Substitutions in a nanobody against an archaeal bis(5'-nucleosyl)-tetraphosphatase

The target is bis(5'-nucleosyl)-tetraphosphatase [asymmetrical] from Archaea.

Target sequence: MQPRPRIRVTSAGGVVYRWDNDKPLFLLLISNKRGVWCLPKGLIEPDEDEVTTAMREVREETGVSRVKLRGKVGAIKYQFGFRARTFDKTVHFFLFETDQADSKVGSEHDAMEWKPYEKALESLSYPNEKEMLTKAWGMIKAQGGHPTGAQASPA

Starting nanobody, numbered sequentially along the chain: EVQLVESGGGLVQPGGSLRLSCAASGFDSDSPGSGWFRQAPGQEREFVAAIVRYSDVTDYSDSAEGRFTISRDNAKNTVYLQMNSLKPEDTGVYFCARFTPTELLRRYYVWGQGTQVTVSS

Modelled complex:
Amino acid sequence: MQPRPRIRVTSAGGVVYRWDNDKPLFLLLISNKRGVWCLPKGLIEPDEDEVTTAMREVREETGVSRVKLRGKVGAIKYQFGFRARTFDKTVHFFLFETDQADSKVGSEHDAMEWKPYEKALESLSYPNEKEMLTKAWGMIKAQGGHPTGAQASPA
Amino acid sequence: EVQLVESGGGLVQPGGSLRLSCAASGFDSDSPGSGWFRQAPGQEREFVAAIVRYSDVTDYSDSAEGRFTISRDNAKNTVYLQMNSLKPEDTGVYFCARFTPTELLRRYYVWGQGTQVTVSS
């Protein structure tokens, strides 16, 4: 008896943040129909690499197109079944900084919100996406965080 | 959200053929699979066929194998079910579905409203 081959599906997405003074705000997507809060992500198209996919999905789902890549956050891996087949799903996440406060939710989701770290962590529906957010926050802090008001200090 | 609209159902004699279409409006960029289910009166909705996005992997129920073919046109965001050698047992409402698996090991389904297929002599 031979097991049926596993099917690999690969997606990419972004942890997108912007600065509100000294605090980063993170962009979350909302699907009321699915009852979830999630990060922007989508399937990698046949001739696309991971970073290109992540940037495209962020733009398509949120309208945020002006981003600076700050690094790779990590990957989420899990399996799911459909009928008698097992799928191996991988989602690669990248950290994107933006100065673009205006955004427009795409047709895939109902809404989006910018949230500070603690509220974003509480709101996200998926444990592994919470882990990606936590790692992203660690990366932001390790990269020196937002420049303090000292750079723009009037005195 | 993605919305699914089925078409192509109708009344057909046994042995006949029908081609169902499922047009998606909106975008579901992370859904790896689409499929067809059917429901006869008084019965639970049952699986018919599925196709994986960006691959040629398909799956069929025992009753569909050999008679039905699922296919897709990614440019049109449309999934098709070619049904040949139709039998009265194939009568029912055919629903298009897309699923998005989650890391919580549950599948989220988006359903269309269905199209009626009636096979009678």

All structures and statements about binding here come from computational prediction, not from measurement.

The first step is T102->D in CDR3 of the nanobody, where threonine rests against target Y126. The result is a predicted gain, and the variant becomes the parent sequence, on which further substitutions are made. Aspartate keeps the packing and adds a hydrogen bond to Y126, so a carboxylate may be the better partner for this tyrosine.

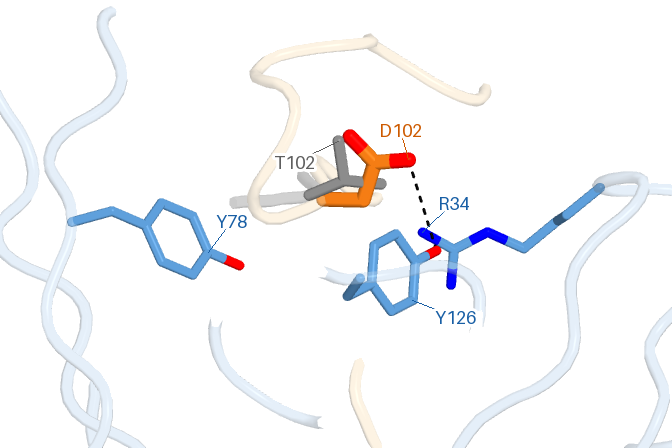
T102->D with target R34, Y78 and Y126, showing the old side chain in gray, the new one in orange and target residues in blue. In every panel, a dashed line is a polar contact in that particular model; only those that persist from model to model count as bonds in the text.

In CDR2, Y54->W replaces a tyrosine lying against target L43, E45 and P46. The modelled interaction gets much weaker, and tyrosine stays. Tryptophan touches the same residues, while backbone hydrogen bonds from the binder to target S107 and R83 disappear. The larger ring may disturb the overall fit, although its own contacts do not explain the loss.

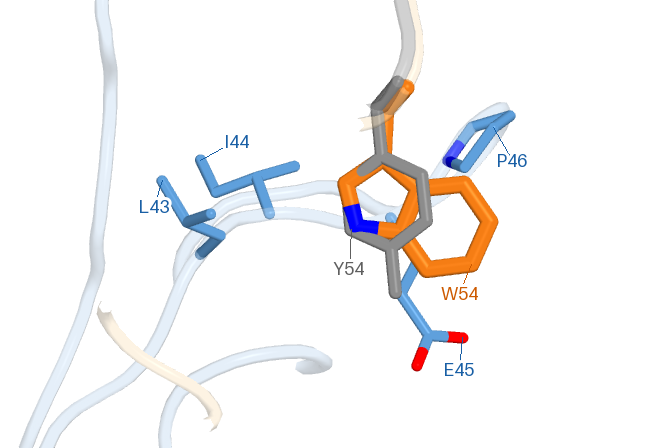
Y54->W beside target L43, I44, E45 and P46.

V57->A shortens a CDR2 side chain that meets target I7. Computed binding is essentially unchanged, and the parent sequence keeps valine. Alanine only grazes target I7 and R85, which suggests that close packing here contributes little.

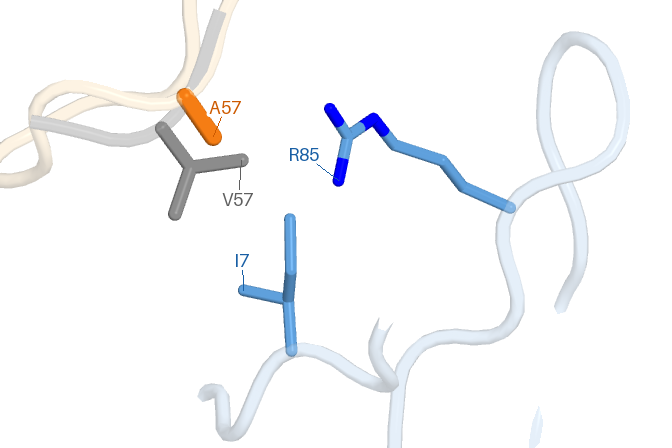
V57->A with target I7 and R85.

The next step, R53->P, concerns a CDR2 arginine that leans on target L43. The variant is predicted to bind far more weakly and is set aside. The nanobody shifts, placing proline against target F82 and F87, and binder S29 loses its hydrogen bonds to target L43 and E57. Proline restricts the backbone and may impose a loop shape that is incompatible with the earlier orientation.

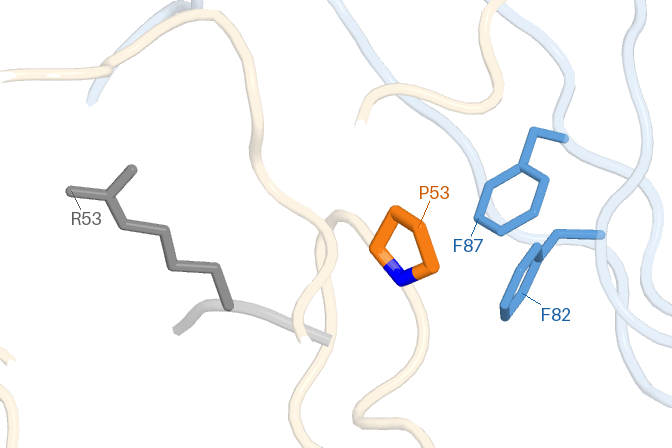
R53->P with target F82 and F87, the parent binder superposed on the variant's pose.

D30->R reverses a charge in CDR1, where aspartate forms a salt bridge with target K89, hydrogen-bonds to S11 and lies against G42. A large predicted loss follows, so aspartate is retained. The variant cannot be placed reliably on the target. A long cationic side chain would presumably forfeit the ion pair and be repelled by the lysine.

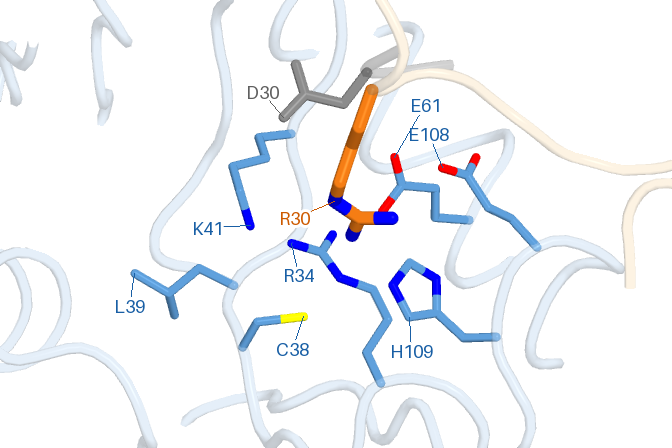
D30->R superposed on the parent's pose, with target R34, C38, L39, K41, E61, E108 and H109.

Further along CDR1, P32->L exchanges a proline in contact with target V9. Computed binding goes down sharply, and the substitution is dropped. Leucine reaches target F80 and F87 as well as V9, but binder F99 loses its contact with F80, and binder E103 its hydrogen bond to the backbone of target N128. The added bulk, or the loss of proline's rigidity, probably costs more than the new packing provides.

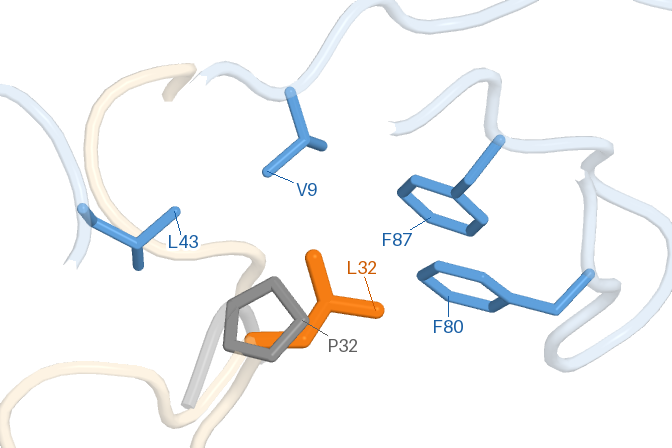
P32->L among target V9, L43, F80 and F87.

P32->M puts a flexible, unbranched side chain in place of the same proline beside target V9. It comes out far behind the parent sequence in the prediction and is not kept. No dependable model of the complex emerges, but the result suggests that leucine's branching is not the sole difficulty at this position.

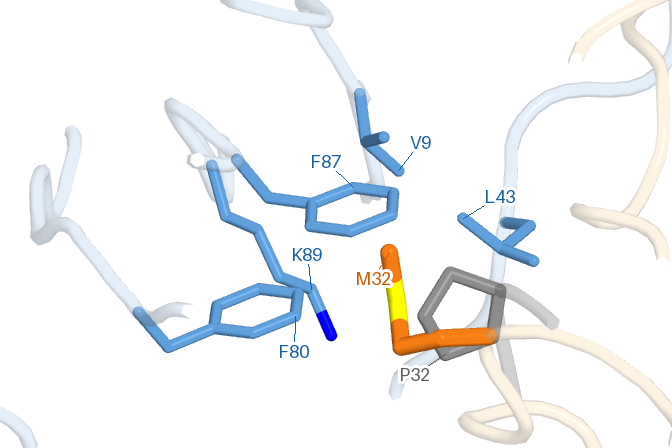
P32->M with target V9, L43, F80, F87 and K89.

Back in CDR3, D102->R replaces the aspartate that touches and hydrogen-bonds to target Y126. The modelled interaction becomes far weaker, and D102 remains. The variant's placement is too uncertain to assign contacts. With target R34 nearby, a preference for short, negative side chains would fit the predicted order of aspartate, then threonine, then arginine.

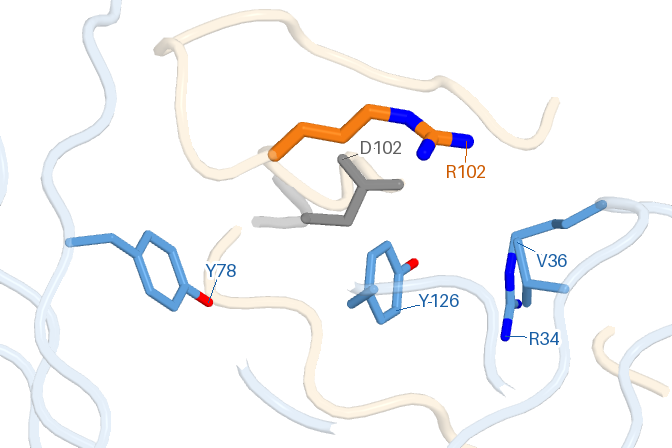
D102->R with target R34, V36, Y78 and Y126.

G33->L adds a side chain in CDR1, at a glycine that has no consistent contact with the target. Computed binding goes up, and L33 joins D102 in the parent sequence. Leucine settles against target F82 and F87, while neighbouring binder contacts with F80 and F82 are redistributed. Covering these aromatic rings with a nonpolar group is the likely benefit.

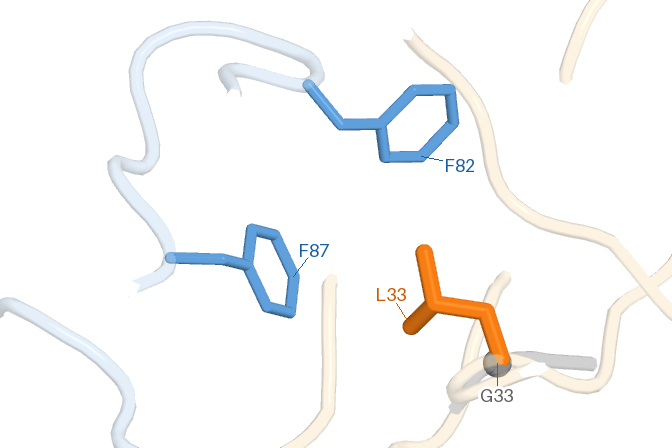
G33->L beside target F82 and F87.

Y108->F removes the hydroxyl from a CDR3 tyrosine that lies against target K33 and R34. The variant comes out level in the prediction, and tyrosine is kept. Phenylalanine still meets R34, though no longer K33, so neither the hydroxyl nor the lysine contact appears to matter much.

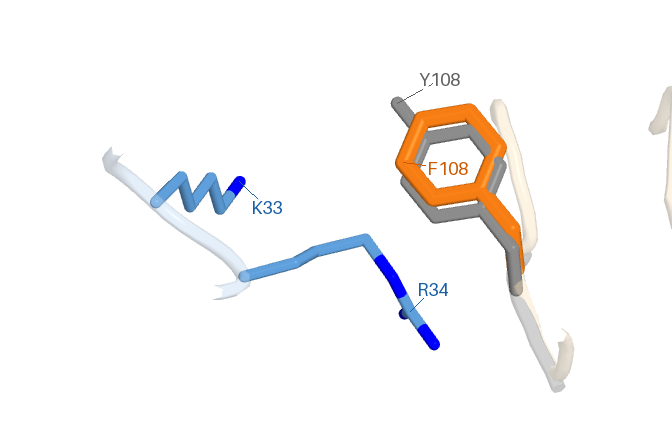
Y108->F with target K33 and R34.

With D30->Y, an aromatic ring replaces the CDR1 carboxylate that engages target S11, G42 and K89. This variant is predicted to bind more weakly, leaving the parent sequence as it is. Tyrosine rests on target K41 but reproduces neither the hydrogen bond nor the salt bridge, and the new packing seems an incomplete substitute for them.

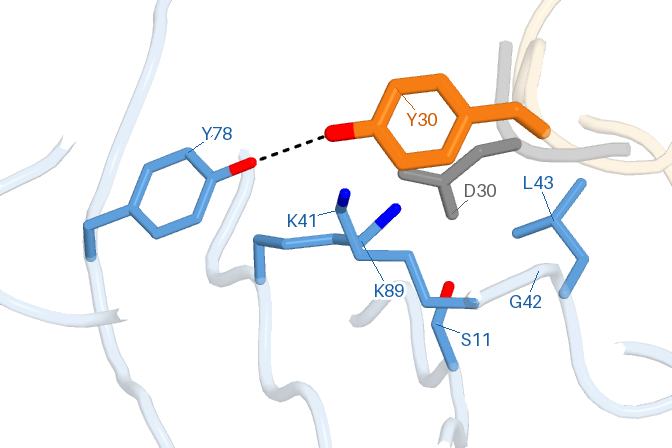
D30->Y among target S11, K41, G42, L43, Y78 and K89.

The adjacent substitution S29->N alters a serine that hydrogen-bonds to target E57, E61 and E108 and to the backbone of K41 and L43. There is no appreciable predicted gain or loss, and serine stays. Asparagine makes no persistent contact, while binder F27 now meets target E61 and the backbone of binder D30 bonds to target K89. These adjustments may compensate, but the contacts do not fully explain why losing the serine's network costs so little.

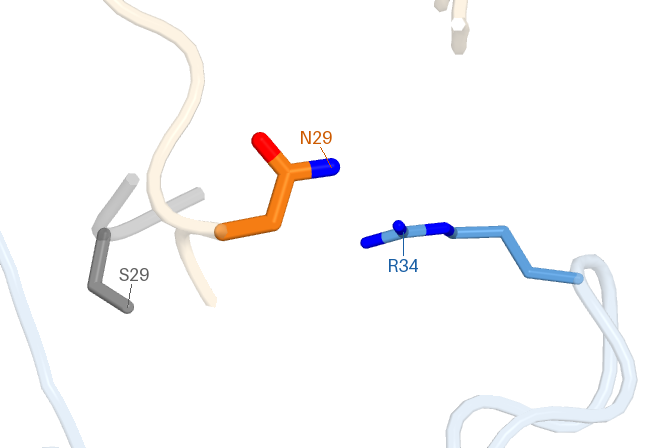
S29->N with target R34, the parent binder superposed on the variant's pose.

In CDR3, F99->Q puts a polar amide in place of a ring that contacts target F82. Computed binding holds about steady, and the substitution is not carried forward. Glutamine only brushes F82, but binder A50 comes against that residue and the backbone of binder P101 bonds to target Y78. F99 may be dispensable because other binder residues, including L33, also cover F82.

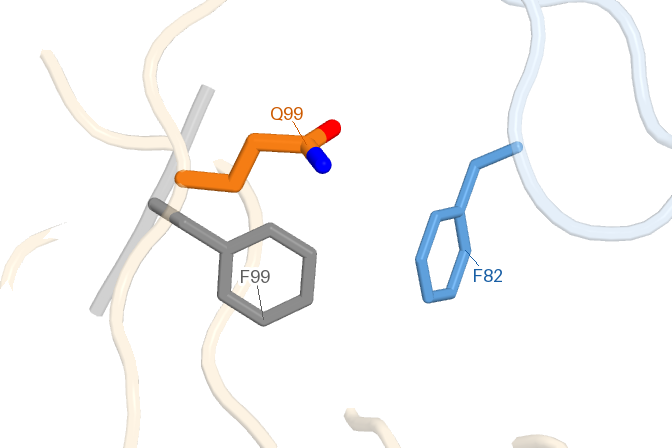
F99->Q beside target F82.

P101->V replaces a CDR3 proline that sits against target F80 and F82. The modelled interaction gets stronger, and V101 enters the parent sequence. Valine keeps the F80 contact and makes a backbone hydrogen bond to target Y78. Alongside it, binder D102 regains its packing and hydrogen bond with target Y126, and binder E103 meets Y78. Since proline can also make the backbone bond, the gain probably reflects better seating of this whole stretch of loop.

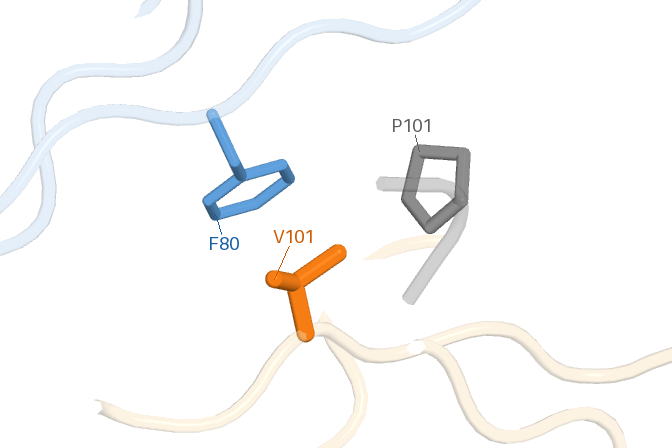
P101->V with target F80, the parent binder superposed on the variant's pose.

D30->V introduces a small hydrophobic residue at the CDR1 aspartate, which still contacts target S11, G42 and K89. The predicted loss is large, and the substitution is rejected. Valine makes only glancing contact with target K41, L43, E61 and E108, and binder S29 loses its bond to the K41 backbone. As arginine, tyrosine and valine all fall behind, the missing carboxylate is a likelier common cause than size.

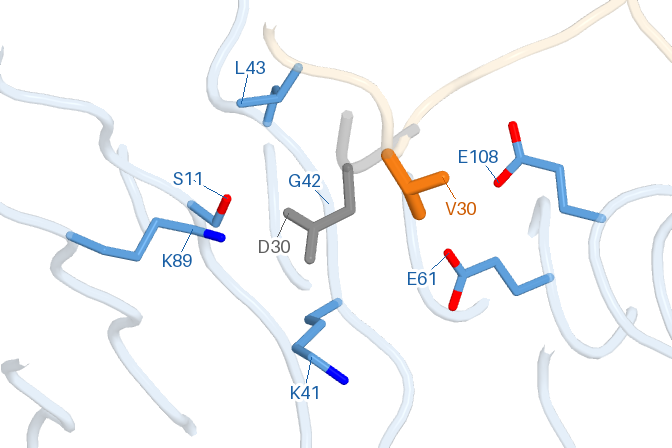
D30->V with target S11, K41, G42, L43, E61, K89 and E108.

P32->R brings a long, charged side chain to the CDR1 position where proline touches target V9. Computed binding falls steeply, and proline is retained. No reliable bound arrangement is found, so new contacts cannot be read. As with leucine and methionine, the cause may be crowding or the loss of a loop shape that proline supports.

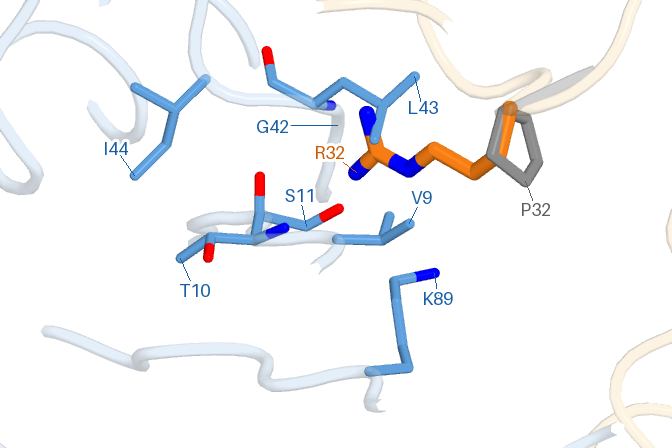
P32->R superposed on the parent's pose, with target V9, T10, S11, G42, L43, I44 and K89.

The best design in the series combines G33->L, P101->V and T102->D. It comes out far ahead of the starting nanobody in the prediction, and its interface is modelled with confidence.

Final sequence: EVQLVESGGGLVQPGGSLRLSCAASGFDSDSPLSGWFRQAPGQEREFVAAIVRYSDVTDYSDSAEGRFTISRDNAKNTVYLQMNSLKPEDTGVYFCARFTVDELLRRYYVWGQGTQVTVSS

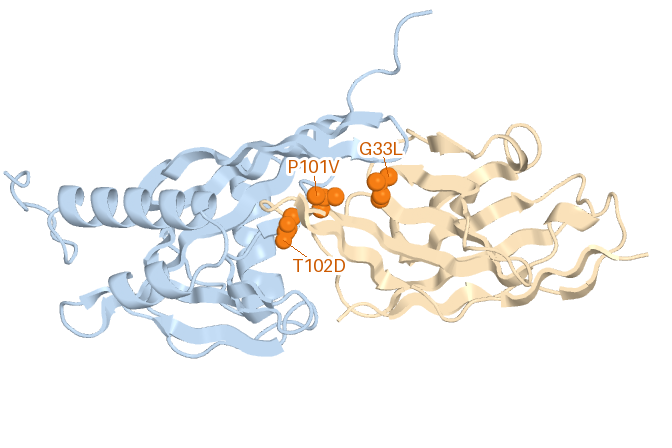
The whole final complex, with the target in pale blue, the binder in pale orange and the side chains of binder L33, V101 and D102 as orange spheres.

Against this target, the predictions favor a CDR1 with aspartate at position 30 to pair with target K89 and S11, proline at 32 beside V9, and a hydrophobic side chain such as leucine at 33 to cover F82 and F87. In CDR2 they favor keeping R53 and Y54 against target L43, although each is compared with only one alternative. In CDR3 they favor valine at 101, next to target Y78 and F80, and a short acidic residue at 102 to bond with Y126.

Binder positions 29, 57, 99 and 108 each accept the substitution tried with little predicted effect, so a contact in the model is not always a requirement. The changes to avoid, by these predictions, are removal of the carboxylate at 30, a longer side chain at 32, proline at 53, tryptophan at 54 and arginine at 102.